# Fitting a minibinder to a nucleotidyltransferase domain

The surface this binder covers centres on a helix that mixes oily side chains with charged ones. Beside it lie a strand with backbone available for hydrogen bonds, a methionine, and loops carrying both positive and negative charges. The target is a polymerase beta nucleotidyltransferase domain-containing protein from Bacillaceae, and its partner is a helical minibinder of 86 residues.

The target sequence, possibly a single domain of the protein: MLASTITSQITSIAARFPDIKKVVLFGSRAHGDHSPRSDIDLAIIAPDLSSRDWLTFTETLEEELETLLKIDVINLSMASKKLKDEVDQCHIVLYQL

The starting binder: SEDAELEMESMRRNFERTLQAKTGEEGGLHFHRLVQVVSHAAQFFPGDEEAERLAEFLLKEGVAFLMKRYGVPRAELMADVKKIKQ

Backbone model:
Amino acid sequence: MLASTITSQITSIAARFPDIKKVVLFGSRAHGDHSPRSDIDLAIIAPDLSSRDWLTFTETLEEELETLLKIDVINLSMASKKLKDEVDQCHIVLYQL
Amino acid sequence: SEDAELEMESMRRNFERTLQAKTGEEGGLHFHRLVQVVSHAAQFFPGDEEAERLAEFLLKEGVAFLMKRYGVPRAELMADVKKIKQ
């Protein structure tokens, strides 16, 4: 689970990018077996997002999210099958167009 | 290409932020960002030798710096690096 302020920050940033279709939380925070220090694992569904916009989006997350936790952001369309399957098994939708 | 150069600029920027960090925690966050940029560049520009050589150099130097300057455990830094290939 995430603090509501962090979730709001993620959704606000994602909304600036029309090519981002969906943002999901996965990993231990989606399972509910995380610690307070666990990473924030995000999978991004954005098949048409340019490499430039991806850089801008991920840098904006690092600059604007008010957290000291590590943020792992994956581009789901380019992820391995194993990672896609992990995300599909258990995730929480944070943002969807 | 121009987009590959933007990736390399981002690598250098995050490496510089790692070196400028005031704590091991801050430096570790910037190093993690560097690792993510390297991973993205490998996905979008596979086989770009210039980007690969830069990435290898900056990751190696970033690990050495954080270990030496702040005593950050090598295993913690290498855990981030091992995520790159996926």
């Amino acid at each position: 689970m995430l603090a509501s302020t962090i979730t709001s920050q993620i959704t606000s940033i994602a909304a600036r990018f029309p090519d981002i279709k969906k943002v999901v939380l996965f990993g231990s925070r989606a399972h509910g077996d995380h610690s307070p220090r666990s990473d924030i694992d995000l999978a991004i569904i954005a098949p048409d997002l340019s490499s430039r916009d991806w850089l801008t989006f991920t840098e904006t997350l690092e600059e604007e999210l008010e957290t000291l936790l590590k943020i792992d952001v994956i581009n789901l369309s380019m992820a391995s099958k194993k990672l896609k399957d992990e995300v599909d098994q258990c995730h929480i939708v944070l943002y969807q167009l | 290409s121009e987009d590959a150069e933007l990736e390399m600029e981002s690598m250098r920027r995050n490496f510089e932020r790692t070196l400028q960090a005031k704590t091991g925690e801050e430096g570790g966050l910037h190093f993690h960002r560097l690792v993510q940029v390297v991973s993205h560049a490998a996905q979008f520009f596979p086989g770009d030798e210039e980007a690969e050589r830069l990435a290898e150099f900056l990751l190696k130097e970033g690990v050495a710096f954080l270990m030496k300057r702040y005593g950050v455990p090598r295993a913690e830094l290498m855990a981030d690096v091992k995520k790159i290939k996926q």

All structures and binding effects here are computed, and none is an experimental result. Each step makes one swap in the binder and compares it with the reference, the best design up to that point.

## The target helix and the charged loops

Step 1 is H40G, in the binder's second helix, where histidine rests against target S51 and W54. Set against the reference, the variant is predicted to bind far worse. It has no reliable placement on the target, perhaps because glycine both removes the ring and makes the helix more flexible.

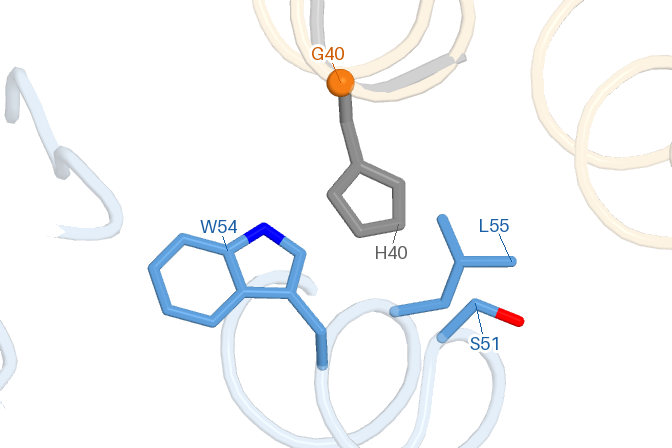
H40G overlaid on the reference pose, with the old side chain in gray, the new residue in orange and target S51, W54 and L55 in blue. Each close-up shows one of several predicted models, with close polar atoms joined by dashes; the text follows the consensus of the predictions, so the two can differ.

Step 2, R13Y, replaces a first-helix arginine that forms a salt bridge with target E59. This variant is expected to show much weaker binding than the reference. No dependable bound structure emerges. Tyrosine has no positive charge to offer the glutamate, which is a likely cause.

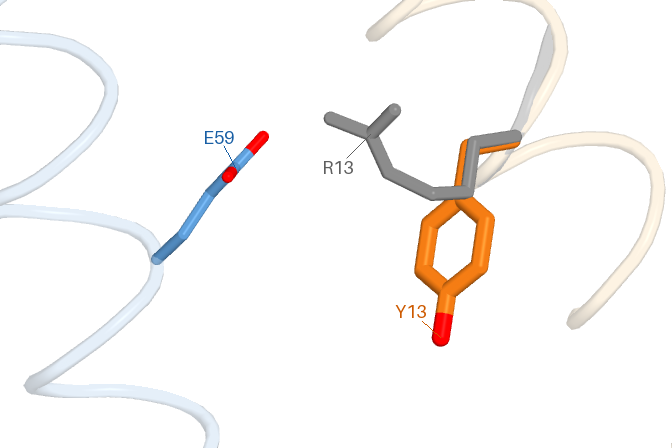
R13Y overlaid on the reference pose beside target E59.

Step 3, D80E, lengthens a fourth-helix aspartate that pairs with target K70. With this swap, the modelled interaction is favoured, and D80E joins the reference. E80 keeps the salt bridge and also lies against target K70, while binder K83 gains packing against target D72. The extra reach seems to outweigh an approach to the like charge of target D39.

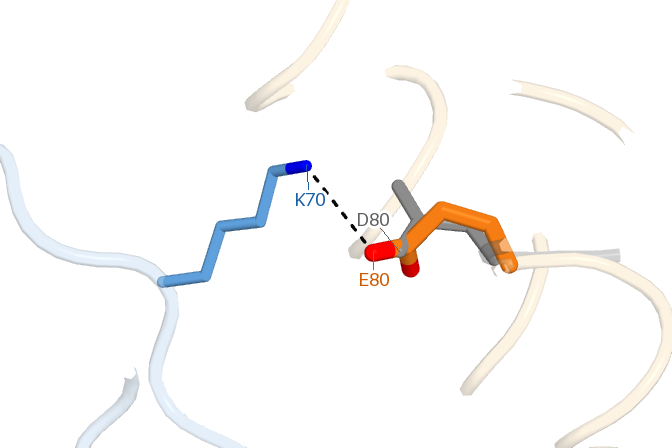
D80E next to target K70.

Step 4 is R33T. This second-helix arginine hydrogen-bonds to target T58 and leans on target T58 and E59. Predicted affinity drops sharply, and the binder's position becomes uncertain. Threonine is probably too short to reach the same surface, and its branched side chain is less comfortable in a helix.

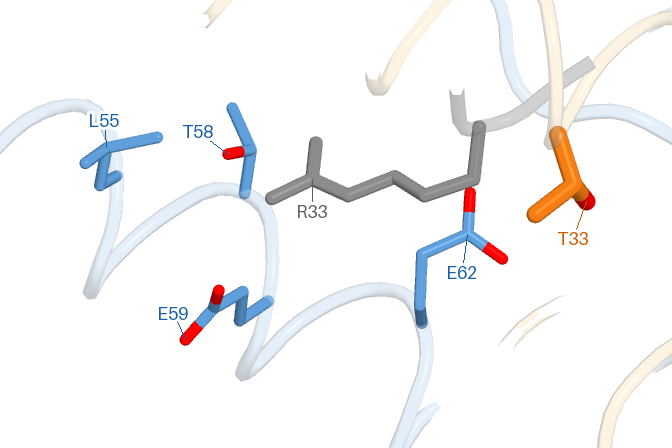
R33T on the reference pose, facing target L55, T58, E59 and E62.

## The target strand

Step 5, Q36G, removes a second-helix glutamine that hydrogen-bonds to the backbone of target I71 and V73. The swap severely compromises computed affinity. Glycine makes no lasting contact. Binder E7 gains a hydrogen bond to target S51, but binder L29 and H32 lose their packing on target K70 and D72, respectively, and binder H40 loses a hydrogen bond to target W54. The glutamine's amide apparently helps hold this stretch of helix in place.

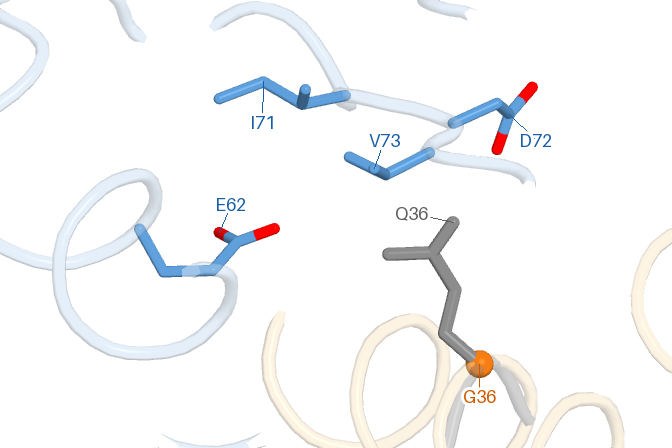
Q36G with target E62, I71, D72 and V73.

## Along the target helix and its flanks

Step 6 is E2A, near the start of the first helix. The glutamate pairs with target R52 in the starting design but only grazes it in the current reference. In the computed comparison, binding is judged better, so E2A is carried forward with D80E. Alanine has no persistent contact, but binder E7 and H40 both gain hydrogen bonds to target S51, and H40 gives up its bond to target W54. The benefit may be indirect, since alanine suits helices well.

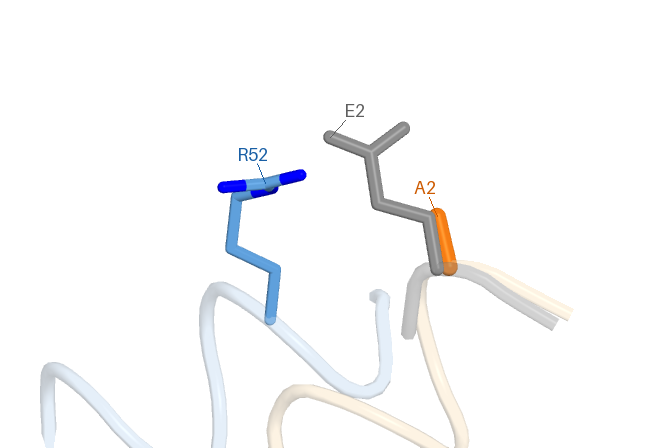
E2A near target R52.

Step 7 tries H40G in this new background, where the histidine hydrogen-bonds to target S51 and sits against target S51, W54 and L55. The prediction is for far weaker binding than the reference. Again the complex cannot be modelled with confidence, suggesting that both backgrounds depend on this side chain.

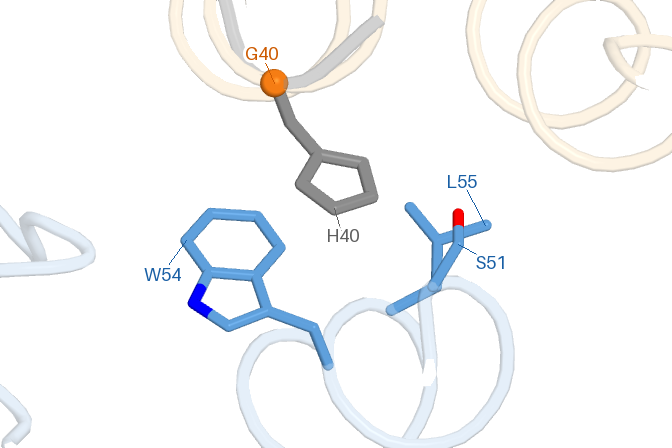
H40G superimposed on the reference pose at target S51, W54 and L55.

Step 8, F44D, changes a phenylalanine at the end of the second helix that covers target S50, S51 and M78. Under this swap, the predicted interaction is strongly disfavoured. The variant finds no convincing bound arrangement. A small, charged aspartate is probably a poor substitute for a broad ring against methionine.

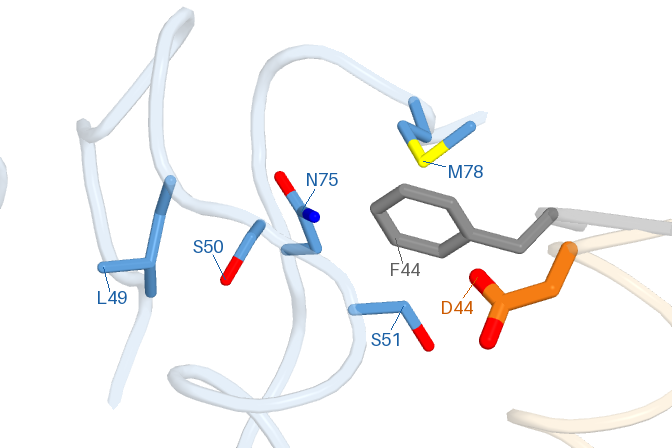
F44D on the reference pose among target L49, S50, S51, N75 and M78.

Step 9, E25H, moves to the other end of that helix, where glutamate forms a salt bridge with R37 in a target loop. Predicted affinity goes down steeply, with no trustworthy placement for the binder. Histidine cannot supply a negative charge, so the missing pair is a plausible explanation.

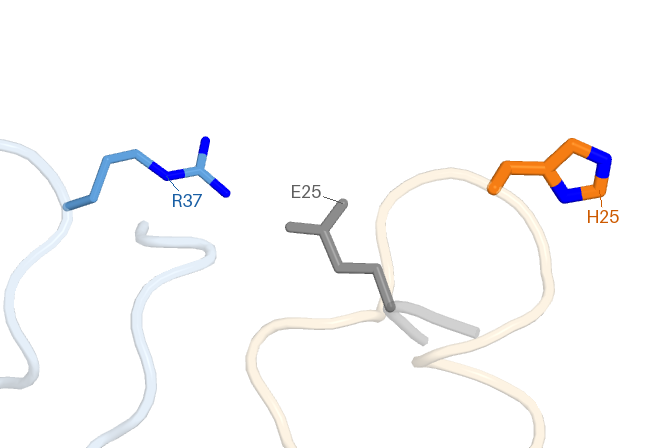
E25H overlaid on the reference pose by target R37.

Step 10, F44L, puts leucine in place of the ring that lies on target S50, S51 and M78. The swap costs a great deal of modelled affinity. Leucine retains only target M78. Binder H40 also loses its packing against target S51, although binder R17 gains a salt bridge to target E63. Being hydrophobic does not appear to be enough at position 44 without the ring's reach.

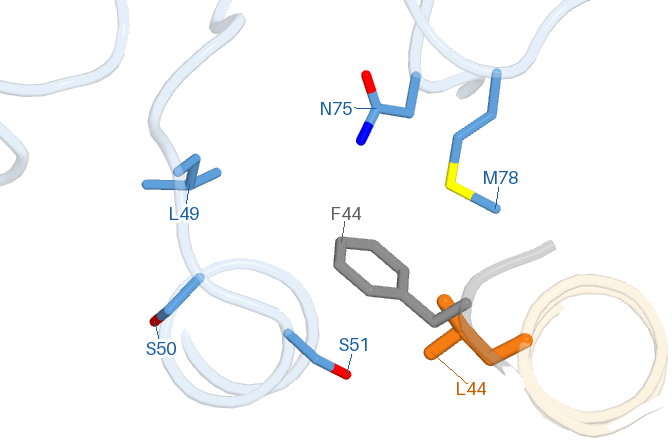
F44L with target L49, S50, S51, N75 and M78.

Step 11 is R33Y. In this reference, the arginine lies against target E62. The variant's computed binding is judged far worse, and its docking is unresolved. Since a large aromatic fares badly just as threonine does, the position may need arginine's flexible length, its positive charge near the target's glutamates, or both.

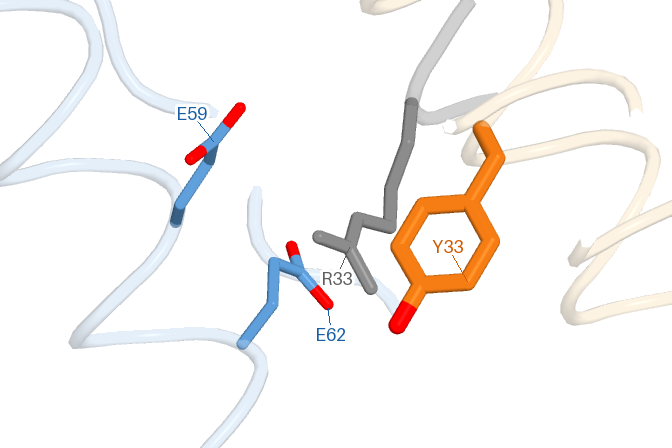
R33Y superimposed on the reference pose near target E59 and E62.

Step 12, R13I, exchanges the arginine paired with target E59 for isoleucine. Binding is expected to be much weaker than in the reference. Isoleucine makes no sustained contact, and binder H40 loses its hydrogen bond to target S51. As with tyrosine, the lost positive charge is the likely problem.

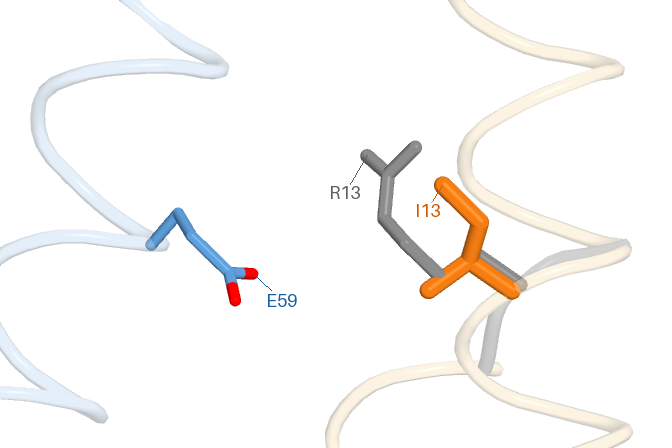
R13I opposite target E59.

Step 13, H40L, replaces the histidine that bonds to target S51 and nestles against target S51, W54 and L55. With leucine here, the modelled interaction is heavily disfavoured, and no clear binding mode remains. Leucine is bulky and forms helices readily, so this result and the glycine swaps together point to histidine's flat shape or hydrogen bonding.

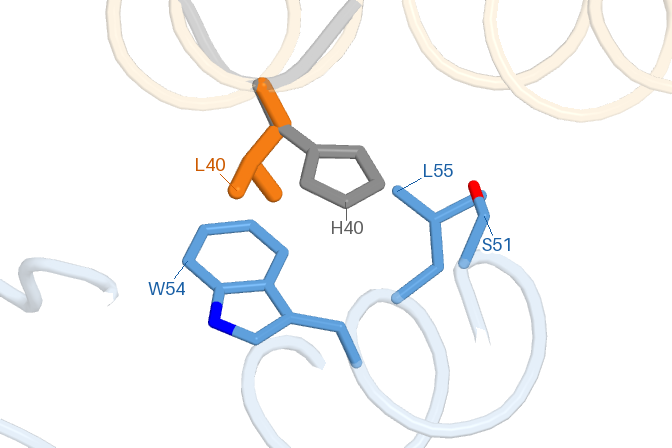
H40L on the reference pose beside target S51, W54 and L55.

## The patch around target S51, R52 and L55

Step 14 is E7Y, in the first helix, where glutamate hydrogen-bonds to target S51 and touches target L55. Predicted affinity rises sharply, and E7Y enters the reference alongside E2A/D80E.

Tyrosine packs against target S51 and L55 and hydrogen-bonds to the backbone of both. Binder D3 gains hydrogen bonds to target S51 and the backbone of target R52, and also settles against that arginine. In exchange, binder V37 leaves target L55, and binder H40 loses its contacts with target S51. A ring probably suits the exposed leucine better than a carboxylate does, while the hydroxyl still allows polar contacts.

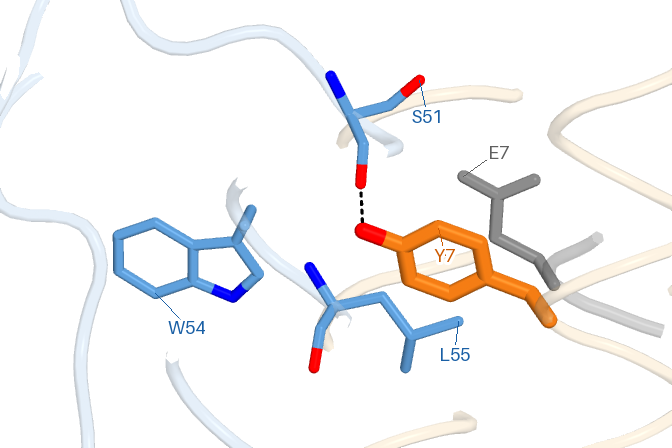
E7Y with target S51, W54 and L55.

Step 15, D3T, changes that first-helix aspartate, which has a salt bridge to target R52 as well as the contacts just described. The swap leaves predicted affinity about where it was, and the reference keeps D3. Threonine rests against target S51 and R52. Elsewhere, binder H32 loses a hydrogen bond to target D72, and binder F45 comes away from target S51. Packing may make up for the polar contacts lost at position 3.

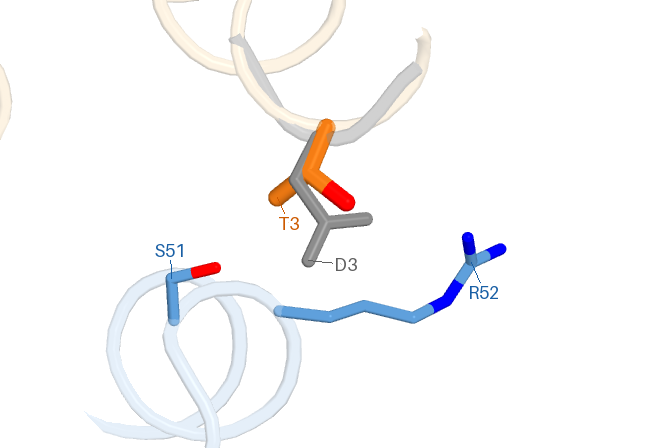
D3T beside target S51 and R52.

Step 16, Y7R, replaces the tyrosine that covers target S51 and L55 and bonds to their backbone. Compared with the reference, modelled binding is far worse. The binder cannot be placed reliably. Arginine lacks the aromatic ring, and its charge may be unwelcome near target R52.

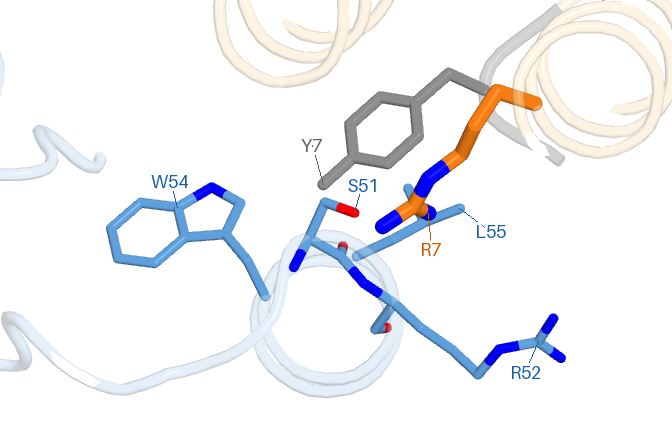
Y7R overlaid on the reference pose at target S51, R52, W54 and L55.

Step 17, A2M, extends an alanine that only brushes target R52. Binding is expected to be on par with the reference, so alanine stays. Methionine makes similarly faint contact, while binder D3 loses its packing and backbone hydrogen bond with target R52. Position 2 seems to offer a longer side chain little to grip.

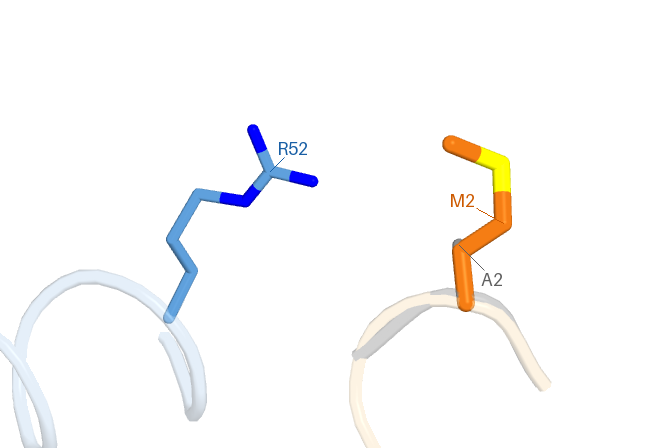
A2M near target R52.

## Target M78 and E59

Step 18 is F44V, at a phenylalanine that now spans target S51, W54 and M78. With valine, the computed interaction is strongly disfavoured. Like leucine, it reaches only target M78. Binder V37 regains target L55, but binder D3, Y7 and H40 lose hydrogen bonds to the backbone of target R52, L55 and V73, respectively. The large ring may help seat both helices.

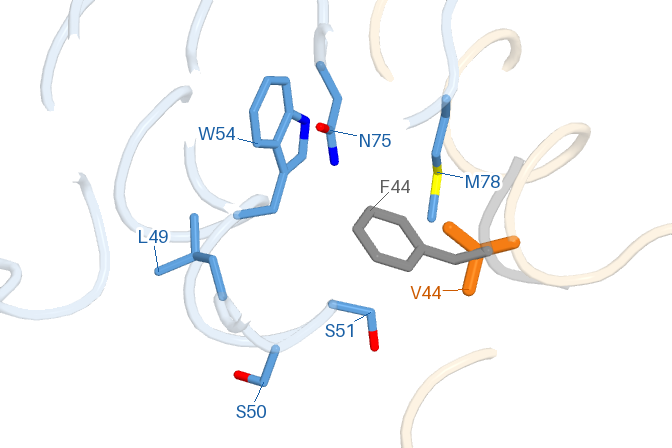
F44V among target L49, S50, S51, W54, N75 and M78.

Step 19, R13K, substitutes lysine for the arginine bridging to target E59. The swap roughly preserves predicted affinity, and the reference retains R13. Lysine forms the same salt bridge. Taken with tyrosine and isoleucine, this suggests that position 13 needs a positive charge on a long side chain.

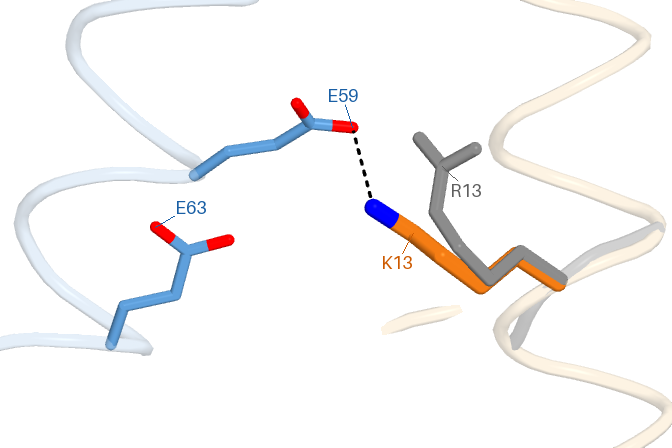
R13K with target E59 and E63.

## What this surface wants

The best design in the series is E2A/E7Y/D80E, which has a confidently modelled interface and is predicted to bind far better than the start.

Its sequence: SADAELYMESMRRNFERTLQAKTGEEGGLHFHRLVQVVSHAAQFFPGDEEAERLAEFLLKEGVAFLMKRYGVPRAELMAEVKKIKQ

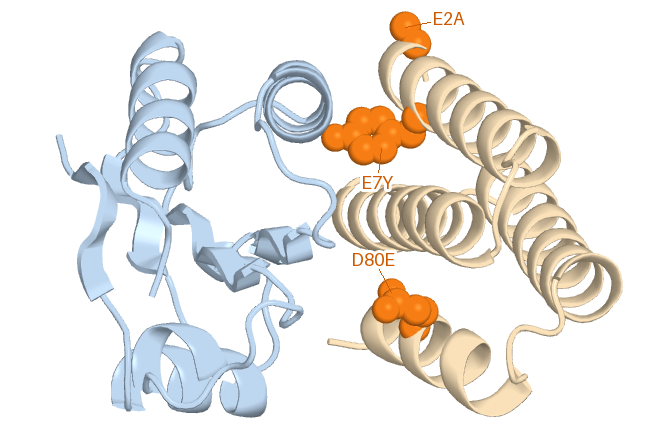
The whole final complex, with the target in pale blue, the binder in pale orange and the E2A/E7Y/D80E side chains as orange spheres.

The predictions favour three binder rings over the patch formed by target S51, W54, L55 and M78: tyrosine at 7, histidine at 40 and phenylalanine at 44. Next to them, they favour glutamine at 36 to hydrogen-bond with the backbone of the target strand.

Around this core, they favour complementary charges with enough reach. That means arginine or lysine at binder position 13 for target E59, arginine at 33 near target E62, glutamate at 25 for target R37, and glutamate over aspartate at 80 for target K70. The binder's N-terminal end is more forgiving: position 2 takes alanine or methionine, with alanine preferred to glutamate, and position 3 takes aspartate or threonine.

The swaps to avoid, according to these predictions, are those that remove the charges at 13, 25 or 33, cut Q36 back to glycine, or trade the rings at 7, 40 or 44 for non-aromatic side chains. At 40 and 44, that holds even when the replacement is hydrophobic.